The site on this target, a cyclic nucleotide-binding domain-containing protein from Capnocytophaga, poses a problem of mixed chemistry. Hydrophobic side chains lie among amides, acids and bases, so a binder has to cover the greasy surface without leaving buried polar groups short of partners.

Target sequence: MLLNYFSSLTPLTEKESALIDSLFVERTFRKRETLWQEGDPCKYFYFVEEGCLKLYKVDDKGGEHIFQFATENHWLTDMRSFQEKTPSLLTAEALEETSTRAITLENLNRLYEEIPALNLVFRKLSERNQQVLQDRILELLSGSAQDCYVSFSKHYPQLIHRLPQTQIAAFLGITPEFFSKMKAQLLRQ

Starting minibinder, 63 residues: MSEEEYKKRSNIIDELNLALILILYIVQRFMTKNPDEVTEEEKEESREIKREVLKILKEIQKL

Nothing here is measured in a lab: the structures and the effect of each substitution are all computed.

The binder's first helix supplies most of the starting interface, with help from the following loop and the second helix. Every substitution is in the binder, and each round begins from the best design so far.

## Round 1

What does Asn17Asp, in the first helix, do?

Prediction: Predicted affinity is about the same, so Asn17 stays. The asparagine hydrogen-bonds to the backbone of target Ser126 and Gln130. Aspartate instead lies against target Met79 and Gln130 and hydrogen-bonds to the latter, while binder Gln28 gains a hydrogen bond to target His65. One set of polar contacts may be compensating for another.

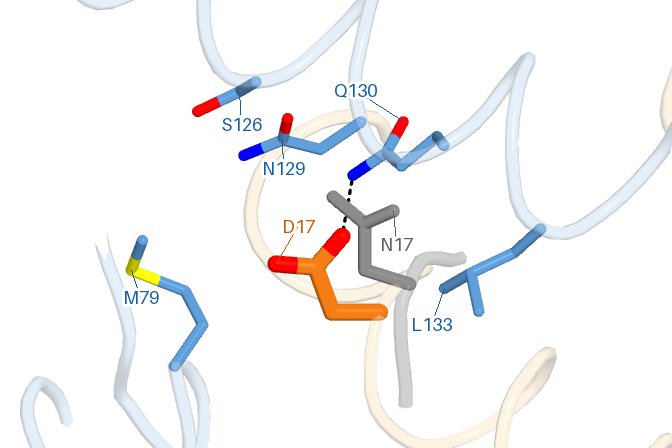
Asn17Asp is shown with the old side chain in gray, the new one in orange, and target residues, including Met79, Ser126 and Gln130, in blue. These views use one predicted model apiece and draw its polar contacts as dashes; a bond that most other predictions lack is treated as absent in the text.

## Round 2

How does the design fare with Ile56Met, in the second helix?

Prediction: There is no real change in predicted affinity, and Ile56 is retained. Neither side chain makes lasting contact with the target, which probably explains why exchanging these hydrophobic residues matters so little.

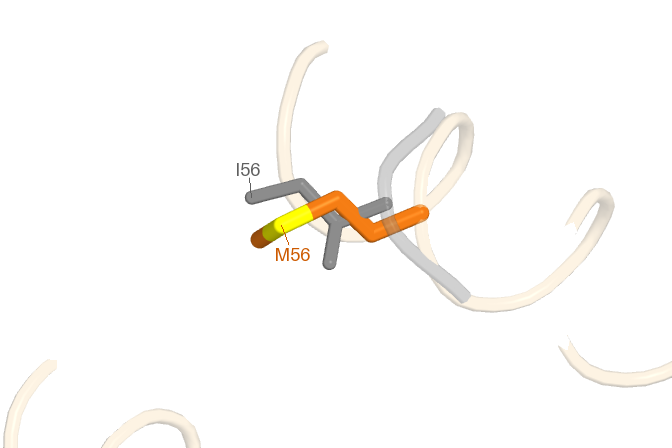
Ile56Met is shown with no target residue near enough to draw.

## Round 3

What follows when Ile13Lys puts a charge on the first helix?

Prediction: Predicted affinity holds roughly level, and Ile13 stays. Isoleucine rests against target Arg123, Ser126 and Glu127. Lysine trades that packing for a salt bridge to Glu127 and a backbone hydrogen bond with target Gln130. Binder Asn17 also loses its bonds to the target backbone, so gains and losses may cancel.

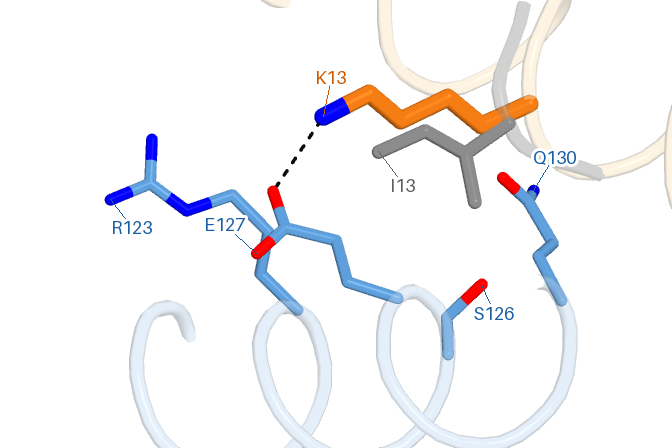
Ile13Lys appears beside target Arg123, Ser126, Glu127 and Gln130.

## Round 4

What is the effect of Asn34Met, in the loop between the helices?

Prediction: Predicted affinity is lower, and the substitution is dropped. Asparagine only grazes target Thr175 and Phe178, and methionine finds no stable partner. Nearby, binder Met31 loses contact with target Leu141, and binder Lys33 loses its packing and backbone hydrogen bond with target Leu140. The cost plausibly comes from a change in how the loop sits.

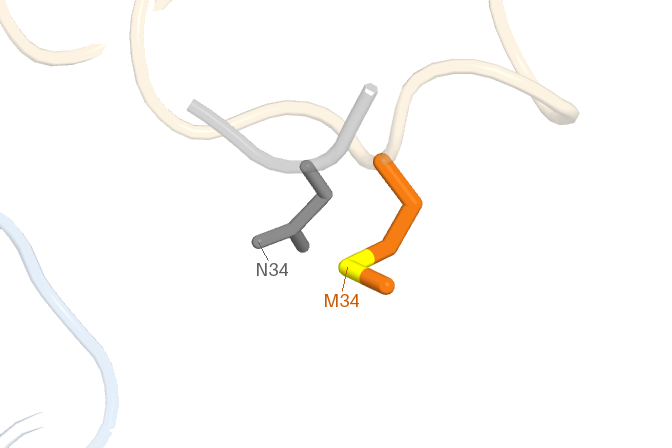
Asn34Met is shown with the old binder laid onto the new pose and no target residue close enough to draw.

## Round 5

Does Met1Glu, at the binder's N-terminus, make a difference?

Prediction: Predicted affinity is higher, making this the best design so far. Methionine brushes target Arg123, and glutamate has no steady contact in this model, so direct contacts do not explain the gain. Binder Tyr6 does acquire hydrogen bonds to the backbone of target Asn119 and Leu120, and an acid may suit the neighborhood of the arginine.

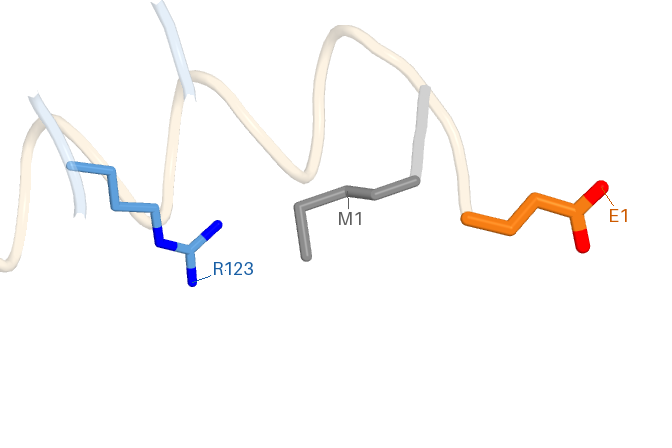
Met1Glu is drawn with target Arg123.

## Round 6

What happens when Tyr6Phe removes a hydroxyl early in the first helix?

Prediction: The result is higher predicted affinity, and Phe6 is carried forward. Tyrosine hydrogen-bonds to the backbone of target Asn119 and Leu120 and leans on Asn119 and Arg123. Phenylalanine gives up those bonds but packs against all three residues. The fit of the ring seems to count for more than the hydroxyl, which must shed water to make its bonds.

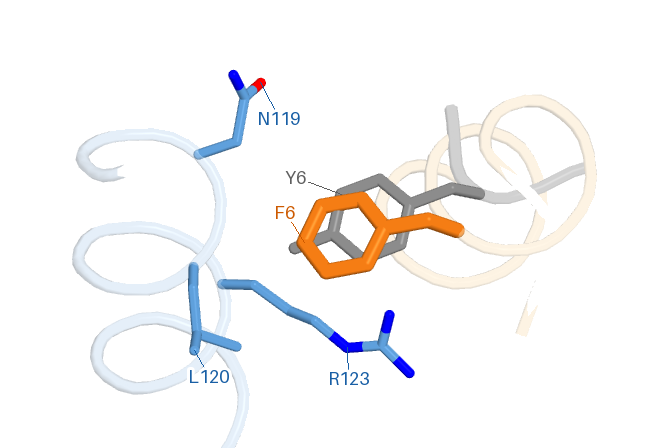
Tyr6Phe is shown with target Asn119, Leu120 and Arg123.

## Round 7

How does the loop substitution Met31Lys turn out?

Prediction: It leaves predicted affinity about where it was, so Met31 remains. Methionine contacts target Leu141, whereas lysine contacts the neighboring Leu140. The hydrocarbon stem of lysine may offer comparable packing, and contacts elsewhere are both gained and lost.

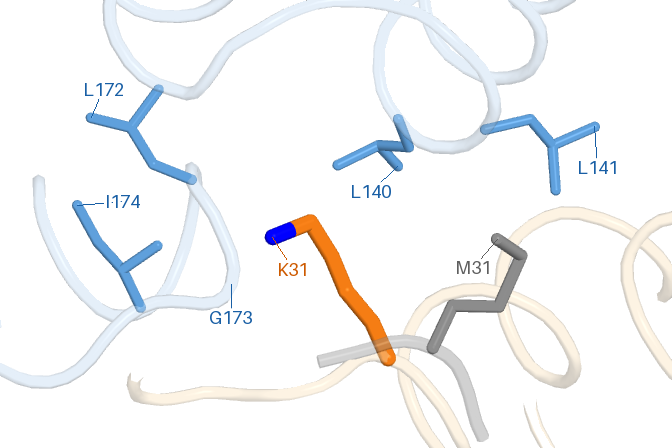
Met31Lys appears with target Leu140, Leu141, Leu172, Gly173 and Ile174.

## Round 8

What does Glu1Phe do at the N-terminus?

Prediction: Predicted affinity comes out lower, and Glu1 is kept. In the best design so far, the glutamate now forms a salt bridge with target Arg123, which phenylalanine hardly reaches. Since glutamate also outperforms methionine, this position appears to favor negative charge over hydrophobic bulk.

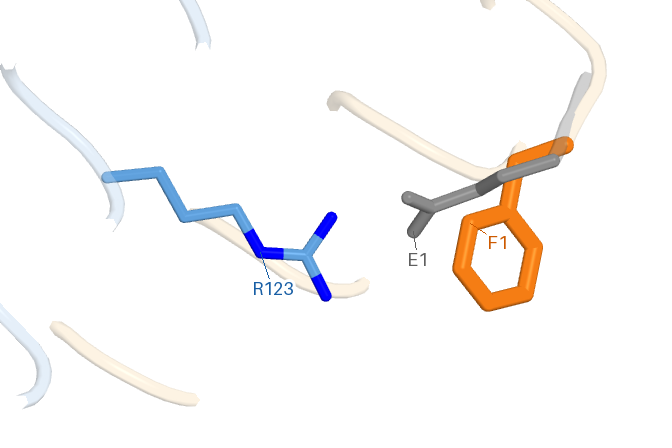
Glu1Phe is shown near target Arg123, with the old binder laid onto the new pose.

## Round 9

Does Leu22Met, in the first helix, change the picture?

Prediction: Predicted affinity is essentially unchanged, and Leu22 stays. Leucine skims target Leu89, and the longer methionine settles against it. The added contact may be too small to matter, or offset by the cost of ordering a flexible side chain.

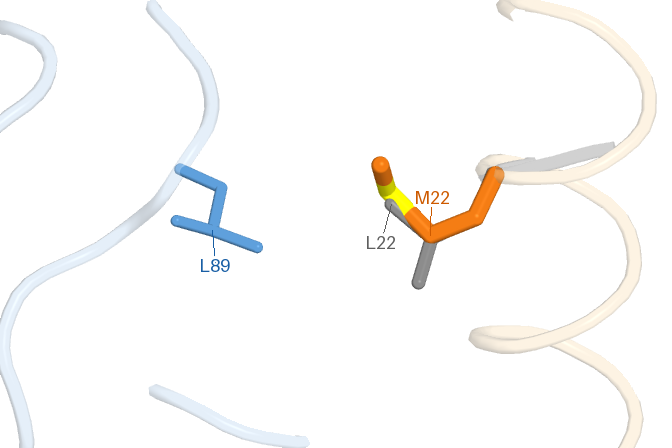
Leu22Met is drawn beside target Leu89.

## Round 10

What comes of Arg29Tyr, near the end of the first helix?

Prediction: The two designs have similar predicted affinity, so the substitution is not adopted in this round. Arginine forms salt bridges with target Asp59 and Asp60 and touches target His65. Tyrosine lies against Asp59 and hydrogen-bonds to Asp60, apparently an even exchange.

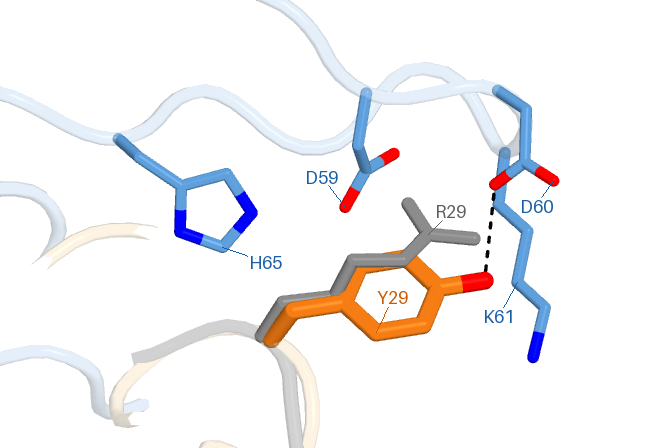
Arg29Tyr is shown with target Asp59, Asp60, Lys61 and His65.

## Round 11

How does Asp14Glu/Tyr25Asp/Thr32Pro, spanning the first helix and the loop, fare?

Prediction: Predicted affinity is higher, and all three are carried forward. Binder Tyr25 covers target Lys57, Asp59, His65 and Phe67, whereas aspartate keeps the Phe67 contact and forms a salt bridge with Lys57. Binder Asp14 touches target Met79 and hydrogen-bonds to Gln83 and Ser126, while glutamate merely brushes Gln83.

Binder Pro32 grazes target Gly173, where threonine has no steady contact, and may stiffen the loop. Its neighbor Lys33 gains a backbone-to-backbone hydrogen bond with target Thr175. No single substitution can be given the credit.

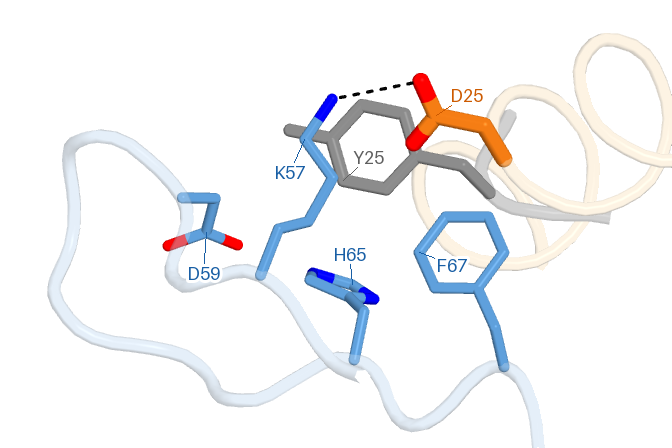
Tyr25Asp appears with target Lys57, Asp59, His65 and Phe67.

## Round 12

What happens when Asp25Gln replaces an acid with an amide?

Prediction: Predicted affinity hardly moves, and Asp25 stays. Glutamine keeps the contact with target Phe67 but loses the salt bridge to target Lys57, while binder Gln28 gains hydrogen bonds to the backbone of target Ile66 and Phe171. The salt bridge therefore seems replaceable.

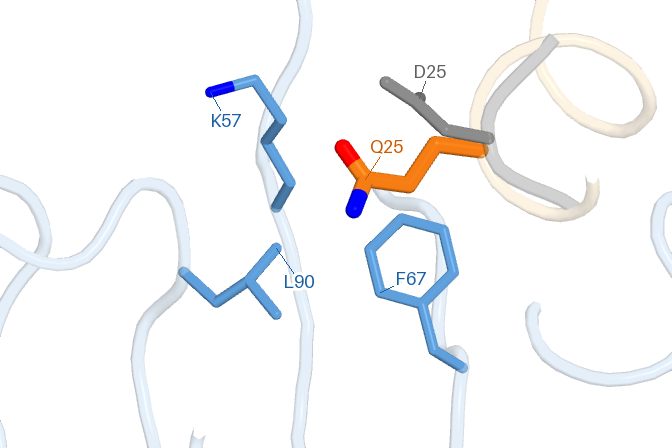
Asp25Gln is drawn with target Lys57, Phe67 and Leu90.

## Round 13

What is the combined effect of Glu1Gln/Asn17Asp/Ile21Val?

Prediction: Predicted affinity is far lower, and none is kept. Binder Gln1 loses the salt bridge to target Arg123. Binder Asp17 gives up asparagine's hydrogen bonds to target Ser126, Asn129 and Gln130, and sits near the like charge of target Asp78. The shorter binder Val21 still touches target Phe67 but exchanges Leu133 for Leu90.

Asn17Asp alone is neutral in the starting design, so the drop may reflect accumulated losses or the changed surroundings. It cannot be pinned on one substitution.

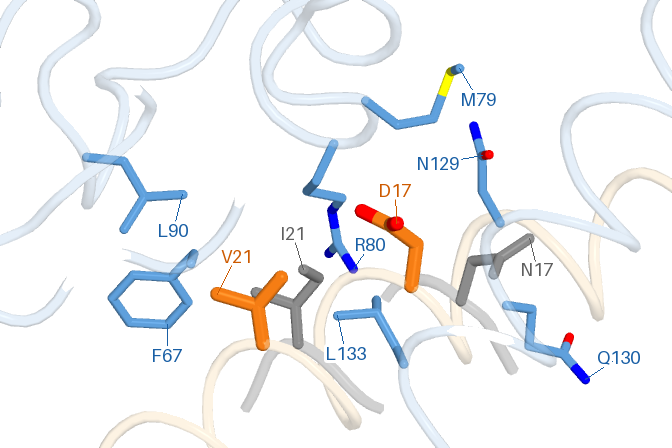
Asn17Asp/Ile21Val is shown with target residues including Phe67, Leu90, Asn129, Gln130 and Leu133.

## Round 14

Where does Phe6Leu/Asn17Met/Val27Phe, all in the first helix, leave the design?

Prediction: This combination gives much lower predicted affinity and is discarded. The binder takes a different pose. Its residue 6 leaves target Asn119, Leu120 and Arg123, and its residue 17 swaps hydrogen bonds for packing against target Phe67, Leu90 and Leu133. Binder Val27 rests on target Leu140 and Leu141, whereas phenylalanine loses Leu141 and reaches residues including Ala145 and Ile174. The new hydrophobic contacts apparently fail to make up for the old arrangement, though the individual effects cannot be separated.

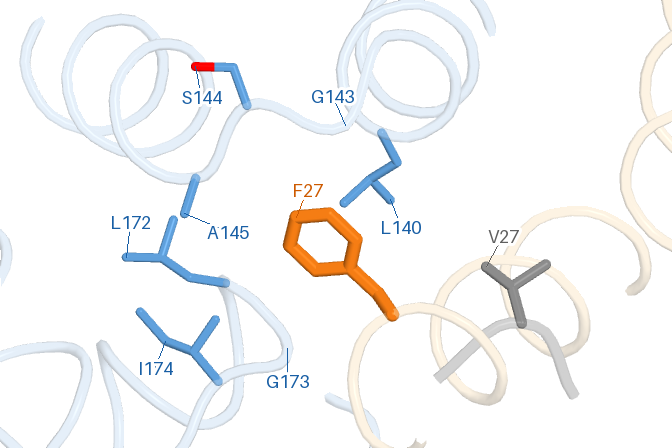
Val27Phe is shown with target residues including Leu140, Ala145, Leu172 and Ile174, with the old binder laid onto the new pose.

## Round 15

What does Arg29Tyr do now that the binder carries Glu14, Asp25 and Pro32?

Prediction: This time predicted affinity is higher, and Tyr29 is adopted. In this background, arginine no longer has its salt bridges and lies near the positive charge of target Lys57. Tyrosine removes that pairing, packs against target Asp59, Lys61 and His65, and hydrogen-bonds to Asp60. The contrast with round 10 suggests that a substitution's value depends on how well the outgoing residue is placed.

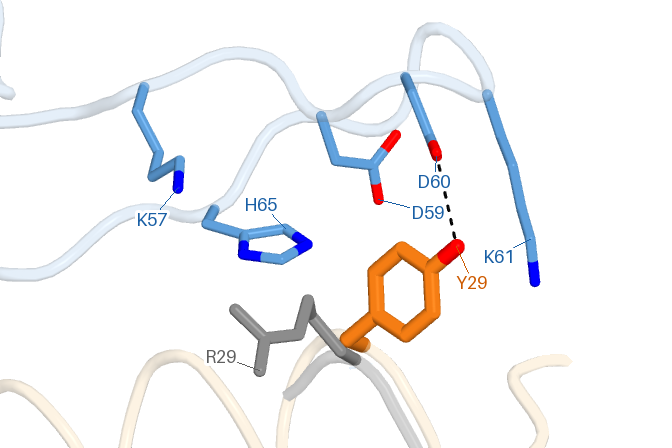
Arg29Tyr appears with target Lys57, Asp59, Asp60, Lys61 and His65.

## Round 16

How does the design respond to Gln28Leu, late in the first helix?

Prediction: Little changes in predicted affinity, and Gln28 remains. Glutamine touches target His65 and hydrogen-bonds to target Arg136 and the Ile66 backbone. Leucine keeps only the His65 contact. Those hydrogen bonds may add little beyond what the same groups get from water.

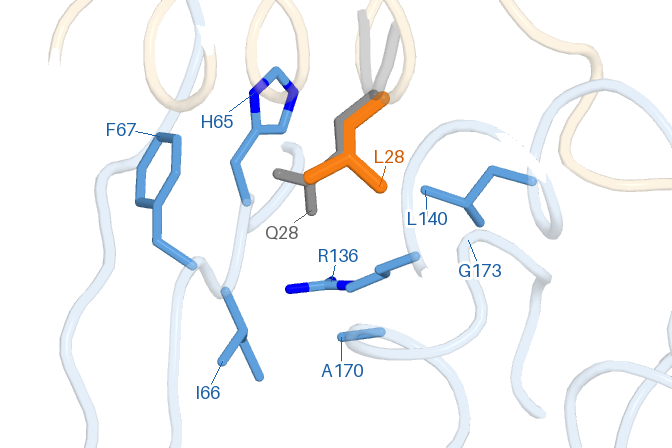
Gln28Leu is drawn with target residues including His65, Ile66, Phe67 and Arg136.

## Round 17

What results from Leu18His, midway along the first helix?

Prediction: Predicted affinity is comparable, so Leu18 stays. Leucine lies against target Met79 and Arg80, and histidine retains only Arg80. A new salt bridge from binder Glu15 to that arginine may balance the lost packing.

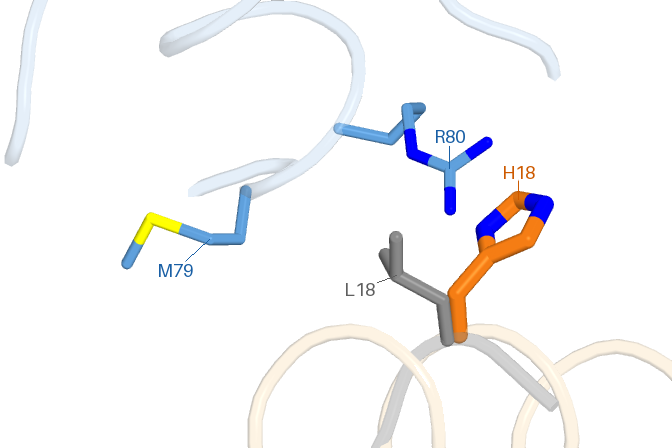
Leu18His is shown beside target Met79 and Arg80.

## What this target wants from a binder

The best design overall comes from round 15 and carries Met1Glu/Tyr6Phe/Asp14Glu/Tyr25Asp/Arg29Tyr/Thr32Pro. Its predicted affinity is far higher than the starting design's, and its interface is modelled with confidence.

Final sequence: ESEEEFKKRSNIIEELNLALILILDIVQYFMPKNPDEVTEEEKEESREIKREVLKILKEIQKL

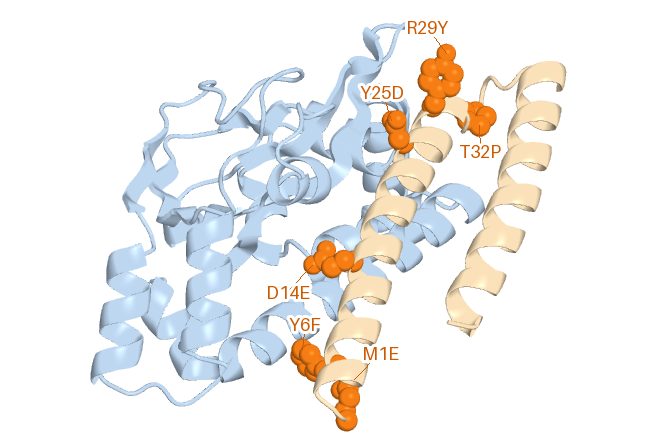
The final complex is shown with the target in pale blue, the binder in pale orange, and side chains that differ from the start as orange spheres.

The predictions favor a helix with a hydrophobic central face. Binder Leu20, Ile21, Ile23, Leu24 and Val27 together cover target Phe67, Leu133, Ile137, Leu140 and Leu141, and the second helix adds packing at target Leu138 and Leu141. This rests mainly on modelled contacts, since none of those binder positions is varied alone. Binder Asn17 supplies hydrogen bonds alongside this face.

At one end, the predictions favor an acid at binder position 1 and phenylalanine at position 6, both near target Arg123. At the other, they favor tyrosine at position 29 against the target's Asp59 to His65 segment, once binder Glu14, Asp25 and Pro32 are present. Binder positions 13, 18, 22, 28, 31 and 56 each tolerate the alternative tried, as position 25 tolerates glutamine, so an extra salt bridge or hydrogen bond does not guarantee higher predicted affinity.

The predictions argue against a hydrophobic residue at binder position 1, methionine at loop position 34, and the two combinations that replace Asn17 while also altering the hydrophobic face and a contact with target Arg123.